The target is an SGNH hydrolase-type esterase domain-containing protein from Actinomycetes.

Target sequence: MTAPDASGADGAPALPLPVRVLVKGASTVNWISWMGGPRTDFILPRVIEERLLASGRPCTVHTHSVASEPTHGVLQTWEREVLGLSPDAIVLVYGHYETIHLLLPRWLERHANSLRGRPRRVRLLYRRRVVRPVWMFLARVQAAVDVRVGHRVRTRRHEKVVADLEAYVRHVRKVGSPLVHLVELLPPHEKYVSWFPGMPRRIHRMNEALDDLVRRFDDPEVRFVRVADLVDSVAGGDLAVAIPDGFHYSPAMHRAVGERIAASITQWAEGQPHLAP

Starting minibinder sequence: SSMNVFDQFDQFLAEVGLGPPDLTDFFDDFFRERYGDGDPDAIADGMTDEEKQEFWRDFWRKWNAA

Co-folded model of the target and the binder:
């Protein structure tokens, strides 16, 4: 993709090139708890756009959010993104899906997801008679495992997530040099702890693995974005306010996270001659 | 998007890997408490975006308080 002519055809200064931002992830990117699903307003990619524009930087912010996508899916689109978008900055929001259910097989989840196209009466009956009993059973088995041996059990999920994100970053950086962010996961809400007692440890372990990956790159253009401290400033430390449904950000949390990421991009862009405002 | 609140709930459950198992019964009770015994499909299909947002805000507040 060819950048606009920055030099101008008649010797006049050309407009600065826009900062191209790609935000990738699962639902955390664009779902708002109290709004019942994905949105195009109030979400952190929109906040990033607003903050960059307010700082005097033209920008485009592209969002790739795939609901229920395990982190491995990040690799399915990297080539299109490099060739089609040529992003200056990338934001990766992954890993939370892998911390919830250890015993729910992927085929069963896909089967449960196939219900969305059915008439409501059929969905309700099947959900109550088939899905819910299986779901409750698996959740109770997982809780028993988490309680008995949870802190000693090392799952492979955080290792897989990190491997997939590392591969993505290496692929993208072979053909460009974008600023890359990996975003911290929030700890679980109390109601999720009662059903998934091992989830806090799994999130902690995932965040350690993501932080370690960023440290192993040893590159100021690969950054770990912490967000847990924002719960204090945004919600008085109350996760029920910051992530009301136990998973997705409130609008205030989206704003705080987006502002932190925009500040990171702004700081980096100041050192990039082609992105000067 | 014109998804009603039942469609939104199904999408949420699919997204979070089924979530807490008792959440479904809580949702059904909350809907019934709020709207009574009328036709749930007709009620849900008739909600404006503003009404859907208010529904979800009240739902999560009640769930978290319980």
């Amino acid at each position: 993709m060819t950048a606009p002519d920055a030099s101008g055809a008649d010797g006049a200064p050309a407009l600065p090139l826009p900062v191209r931002v790609l935000v990738k992830g699962a639902s955390t990117v664009n779902w708002i708890s109290w709004m019942g699903g994905p949105r195009t307003d109030f979400i952190l990619p929109r906040v990033i756009e607003e903050r960059l524009l307010a700082s005097g930087r033209p920008c485009t912010v592209h969002t790739h959010s795939v609901a229920s996508e395990p982190t491995h899916g990040v690799l399915q689109t990297w080539e299109r993104e490099v060739l089609g978008l040529s992003p200056d900055a990338i934001v990766l929001v992954y890993g939370h899906y892998e911390t919830i259910h250890l015993l729910l097989p992927r085929w069963l989840e896909r089967h449960a997801n196939s219900l969305r196209g059915r008439p409501r009466r059929v969905r309700l009956l099947y959900r109550r008679r088939v899905v819910r009993p299986v779901w409750m059973f698996l959740a109770r088995v997982q809780a028993a495992v988490d309680v008995r041996v949870g802190h000693r059990v090392r799952t492979r999920r955080h290792e897989k997530v990190v491997a997939d994100l590392e591969a993505y970053v290496r692929h993208v950086r072979k053909v460009g040099s974008p600023l890359v962010h990996l975003v911290e996961l929030l700890p679980p809400h109390e109601k999720y702890v009662s059903w998934f007692p091992g989830m806090p440890r799994r999130i902690h372990r995932m965040n350690e693995a993501l932080d370690d990956l960023v440290r192993r790159f040893d590159d100021p253009e690969v950054r770990f974005v912490r967000v847990a401290d924002l719960v204090d400033s945004v919600a008085g430390g109350d996760l029920a306010v910051a992530i009301p449904d136990g998973f997705h950000y409130s609008p205030a949390m989206h704003r705080a996270v987006g502002e932190r990421i925009a500040a990171s991009i702004t700081q980096w862009a100041e050192g990039q001659p082609h992105l000067a405002p | 998007s014109s998804m009603n609140v039942f469609d939104q709930f199904d999408q949420f459950l699919a997204e979070v890997g089924l979530g807490p198992p008792d959440l479904t019964d809580f949702f059904d009770d909350f809907f019934r408490e709020r709207y009574g015994d009328g036709d749930p499909d007709a009620i849900a299909d008739g909600m404006t975006d503003e009404e859907k947002q208010e529904f979800w805000r009240d739902f999560w507040r009640k769930w978290n308080a319980a």

All structures and outcomes are computed rather than measured, with binding changes reflecting how a prediction model rates each variant's interface.

Trial 1 applies L18F and P21R to the starting binder, the initial reference. These loop residues touch target W135 (L18) and M136 and W195 (P21). Predicted binding is about the same, and the reference stays. F18 adds target R127 and V131 while R21 loses W195, so gains and losses may cancel.

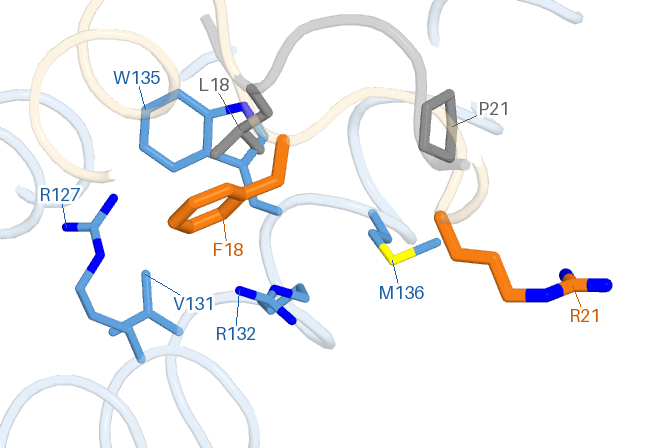
L18F and P21R near target W135 and M136, with the old binder laid onto the new pose, old side chains gray, new ones orange and target residues blue. Here and below, any dashes link polar atoms that lie close in one sampled model; some don't hold up in repeat predictions, and the text doesn't count them.

Trial 2 makes W60R and W63D in binder helix 4. W60 lies against target P244 and D245 and hydrogen-bonds to the S33 backbone, while W63 contacts K191. The variant ranks far lower and is dropped. It cannot be placed reliably on the target, plausibly because charged side chains cannot replace broad aromatic surfaces.

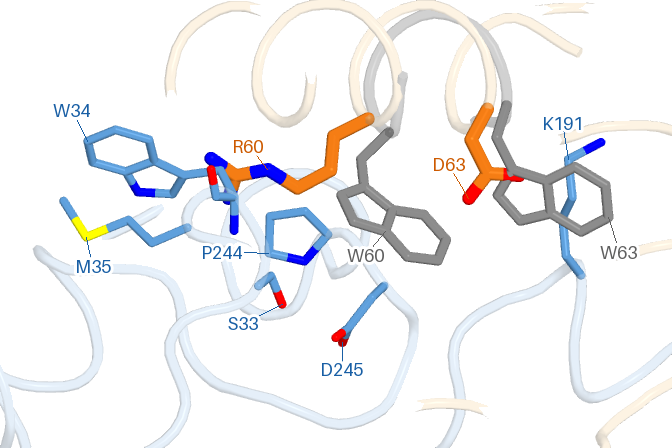
W60R and W63D laid onto the earlier design's pose, near target K191, P244 and D245.

Trial 3 pairs P21K with T24W. Binder P21 touches target M136 and W195, whereas T24 has no consistent partner. The rank barely moves, so neither is kept. W24 reaches target R127 and R132, but K21 gives up W195, perhaps an even exchange.

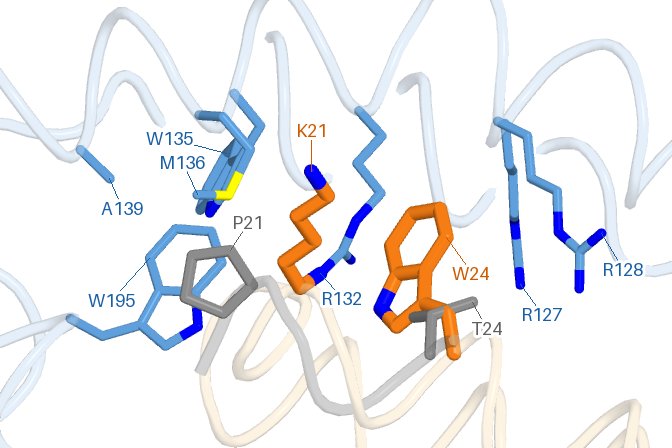
P21K and T24W with target R127, R132, M136 and W195.

Trial 4 tests D25S and A66Y. Binder D25 forms a salt bridge with target R132, and A66 hydrogen-bonds to K191 through its backbone. The modelled interaction is essentially unchanged, as is the reference. S25 only grazes R132, suggesting that this bridge is dispensable, and Y66 keeps the backbone bond.

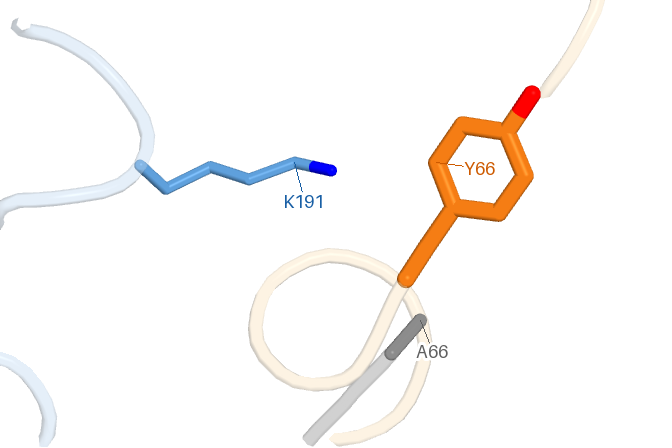
A66Y beside target K191.

Trial 5 introduces A14G and R57I. The binder's A14 backbone bonds to target S68, and R57 rests against W34. The variant is a comparable predicted binder and is not retained. Both contacts survive, apparently needing neither the methyl group nor the charge.

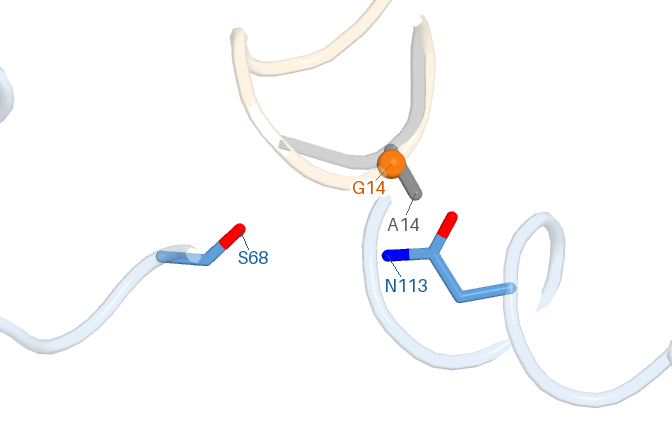
A14G with target S68 and N113.

Trial 6 combines T24Q, at a binder position without a stable contact, with Q53S, where glutamine touches target M35. Expected binding holds level, and the reference stands. Q24 meets target R132, while S53 leaves M35 and just brushes W34, so these contacts seem minor or offsetting.

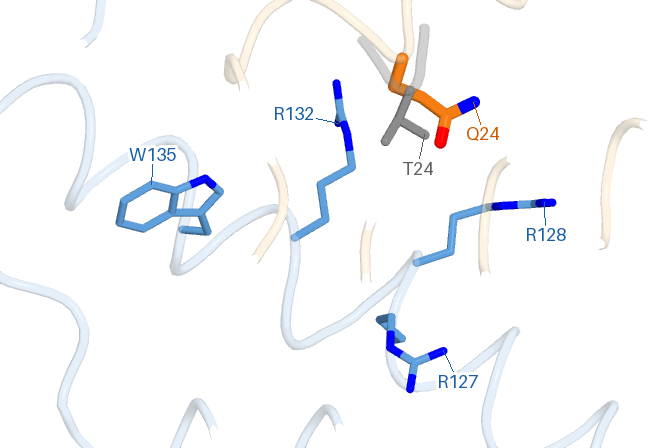
T24Q near target R127, R128, R132 and W135.

Trial 7 makes Q8E and T24P. Binder Q8 touches target G36, and T24 has no regular partner. The variant ranks alongside the reference and is set aside. P24 contacts target R132 and M136, but E8 disengages and binder D10 loses its bridge to R123. Proline probably fits here because it lies near the start of helix 2.

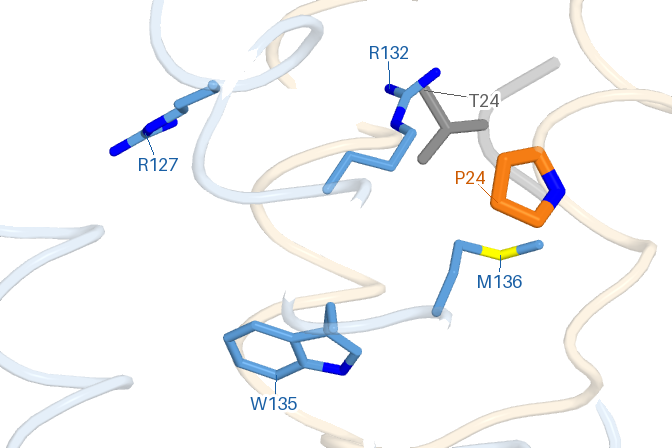
T24P with target R132 and M136.

Trial 8 applies D25E and D28P to binder aspartates that pair with target R132 and R128, respectively. The variant is a far poorer predicted binder and is discarded. No dependable bound arrangement emerges. D28P is the likelier cause, since it removes a charge and puts proline deep in a helix, although it is not tested alone.

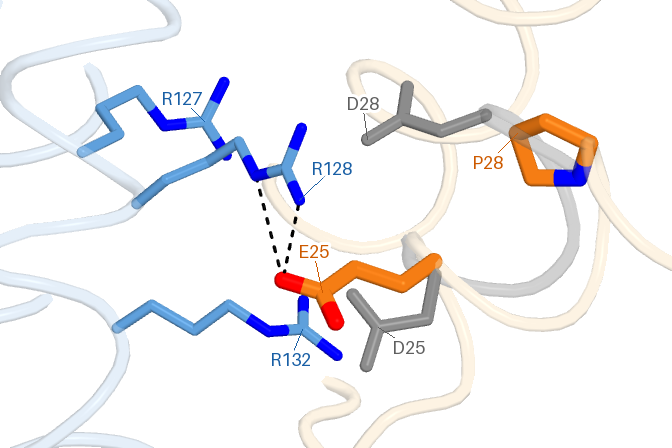
D25E and D28P with target R127, R128 and R132.

Trial 9 makes F12Y and E15D in binder helix 1. F12 contacts target W31, D245 and H248, while E15 hydrogen-bonds to S27 and S68 and touches W31 and A67. The modelled interaction gets stronger, and this variant becomes the reference. Y12 gains a hydrogen bond to the target's D245 backbone and a contact with F247, though it leaves W31. D15 still bonds to S27 and S68 and adds H248. A hydroxyl and a shorter acid appear to suit this partly polar site, but their contributions cannot be separated.

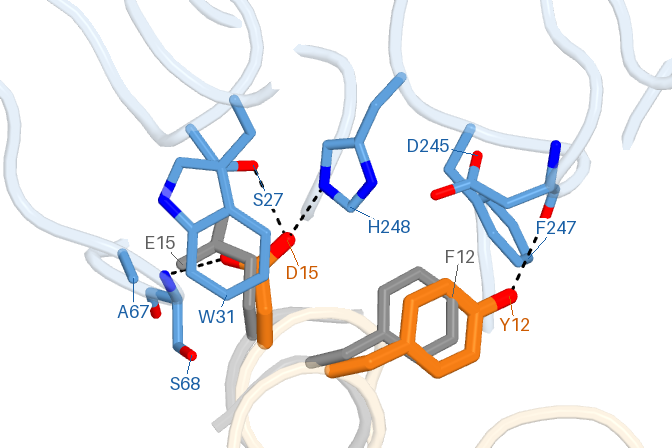
F12Y and E15D among target S27, W31, S68, D245, F247 and H248.

Trial 10 tests V16M and G17Y. Binder V16 touches target F247, and both residues make backbone bonds to H101. Predicted binding shows no real change, so the reference remains. M16 reaches target Y192, and Y17 spreads across S68, Y97, H101, L104 and E109. Lost bonds, including that from binder A14 to target S68, may offset the added surface.

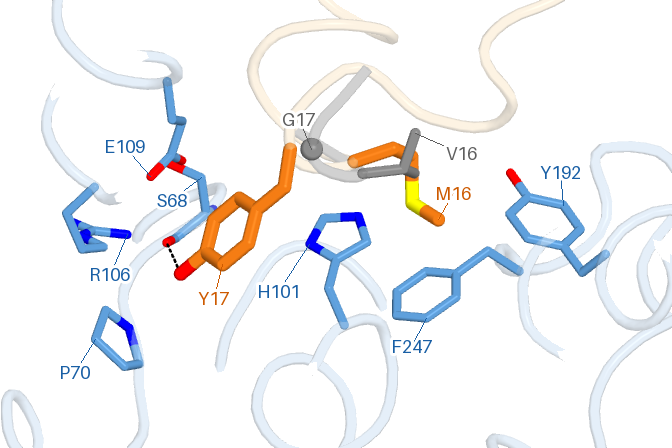
V16M and G17Y with target S68, H101, E109, Y192 and F247.

Trial 11 pairs N4Q with L18Q. Binder N4 skims target R120, and L18 lies against L108 and W135. The variant ranks about equally and is not carried forward. Q4 hydrogen-bonds to R120, possibly compensating for polar Q18 losing L108.

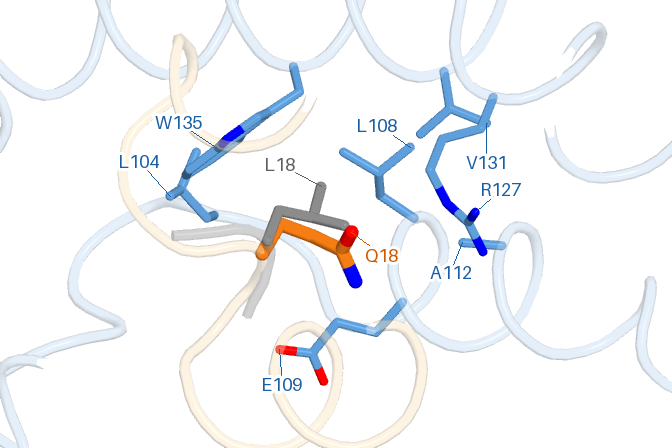
L18Q near target L108 and W135.

Trial 12 combines V16M with W60Y. Binder V16 contacts target F247 and H101, while W60 engages S33, P244 and D245. The pair is predicted to diminish binding sharply and is rejected. Y60 touches target W34 and P244 but loses D245 and the S33 backbone bond. Because V16M is tolerated in trial 10, the loss probably stems from removing tryptophan's larger ring and its NH donor.

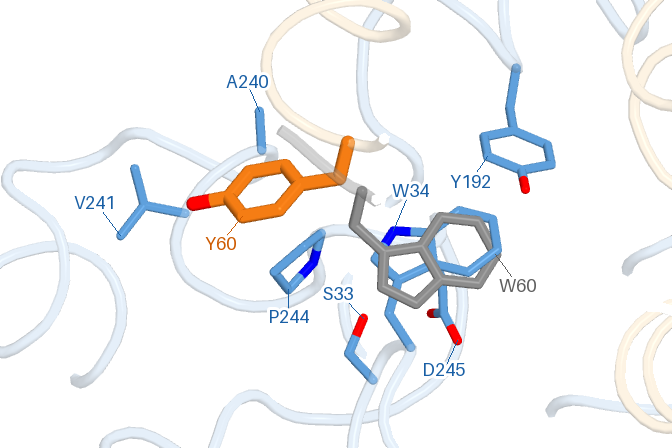
W60Y with target S33, W34, P244 and D245.

Trial 13 makes T24E and D25G. Binder T24 lacks a lasting contact, and D25 bridges to target R132. The variant is expected to be a stronger binder and becomes the reference. E24 lies against R132, G25 hardly reaches it, and binder D28 now pairs with both R128 and R132. Binder Y12 also gains a hydrogen bond to target Y192. Shifting the acid may suit the arginine cluster better, since neutral replacements at 24 or 25 bring no gain in earlier pairings.

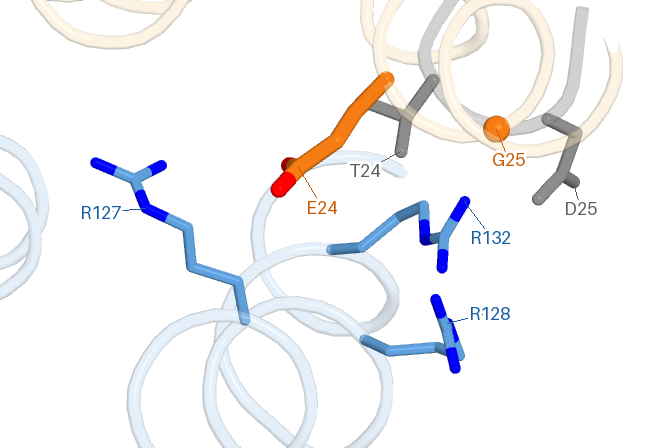
T24E and D25G facing target R127, R128 and R132.

Trial 14 introduces D15F and D28Y. Binder D15 hydrogen-bonds to target S27, S68 and H248, and D28 bridges to R128 and R132. The variant ranks lower, leaving the reference in place. The binder shifts, with F15 against target W31, I100, F247 and H248, and Y28 against L124. These nonpolar contacts seemingly fail to repay the lost hydrogen bonds and salt bridges.

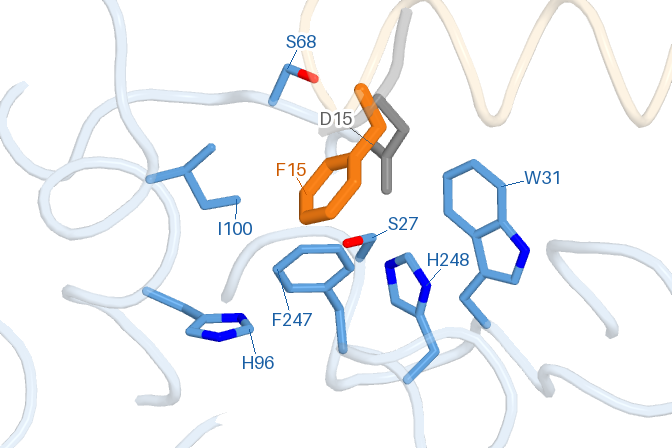
D15F among target S27, W31, S68, I100, F247 and H248.

Trial 15 tests Q8N and N64D. Binder Q8 touches target G36, while N64 contacts A240 and hydrogen-bonds to H189 and the P244 backbone. The modelled interaction gets much weaker, and neither replacement is kept. N8 bonds to the target's G37 backbone, and D64 makes only a backbone bond to K191. Since position 8 tolerates glutamate in trial 7, N64D is the likelier cause: aspartate lacks the amide NH₂ that can donate to a backbone carbonyl.

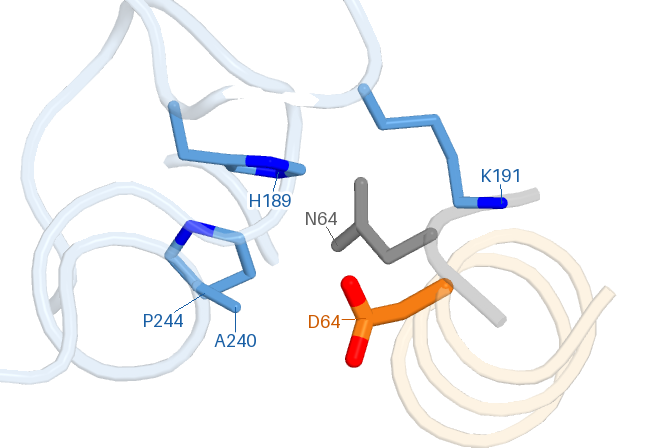
N64D with target H189, K191, A240 and P244.

The best design, from trial 13, carries F12Y, E15D, T24E and D25G. It ranks far higher than the start and has a confidently predicted interface.

Final sequence: SSMNVFDQFDQYLADVGLGPPDLEGFFDDFFRERYGDGDPDAIADGMTDEEKQEFWRDFWRKWNAA

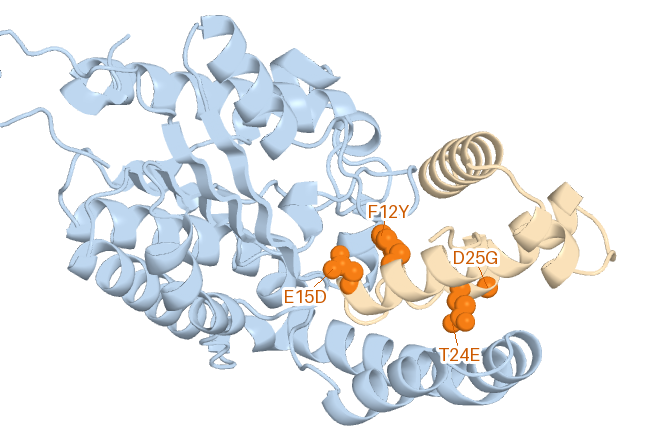
The final complex, with the target pale blue, the binder pale orange and side chains that differ from the start as orange spheres.

The predictions favor a binder with tyrosine at 12 and aspartate at 15, hydrogen-bonding around target S27, S68, D245 and H248. They also favor acids at binder 24 and 28, with glycine at 25, facing target R128 and R132. In binder helix 4, they support keeping W60 against target P244 and D245, W63 beside K191, and the N64 amide near H189 and P244. Binder positions 14, 17, 18, 21, 53, 57 and 66 appear tolerant, and extra contacts there bring no clear predicted gain. Although every replacement is tested in a pair, the results argue against proline within helix 2 at 28, aromatics in place of D15 and D28, replacing W60, and acids at 63 or 64.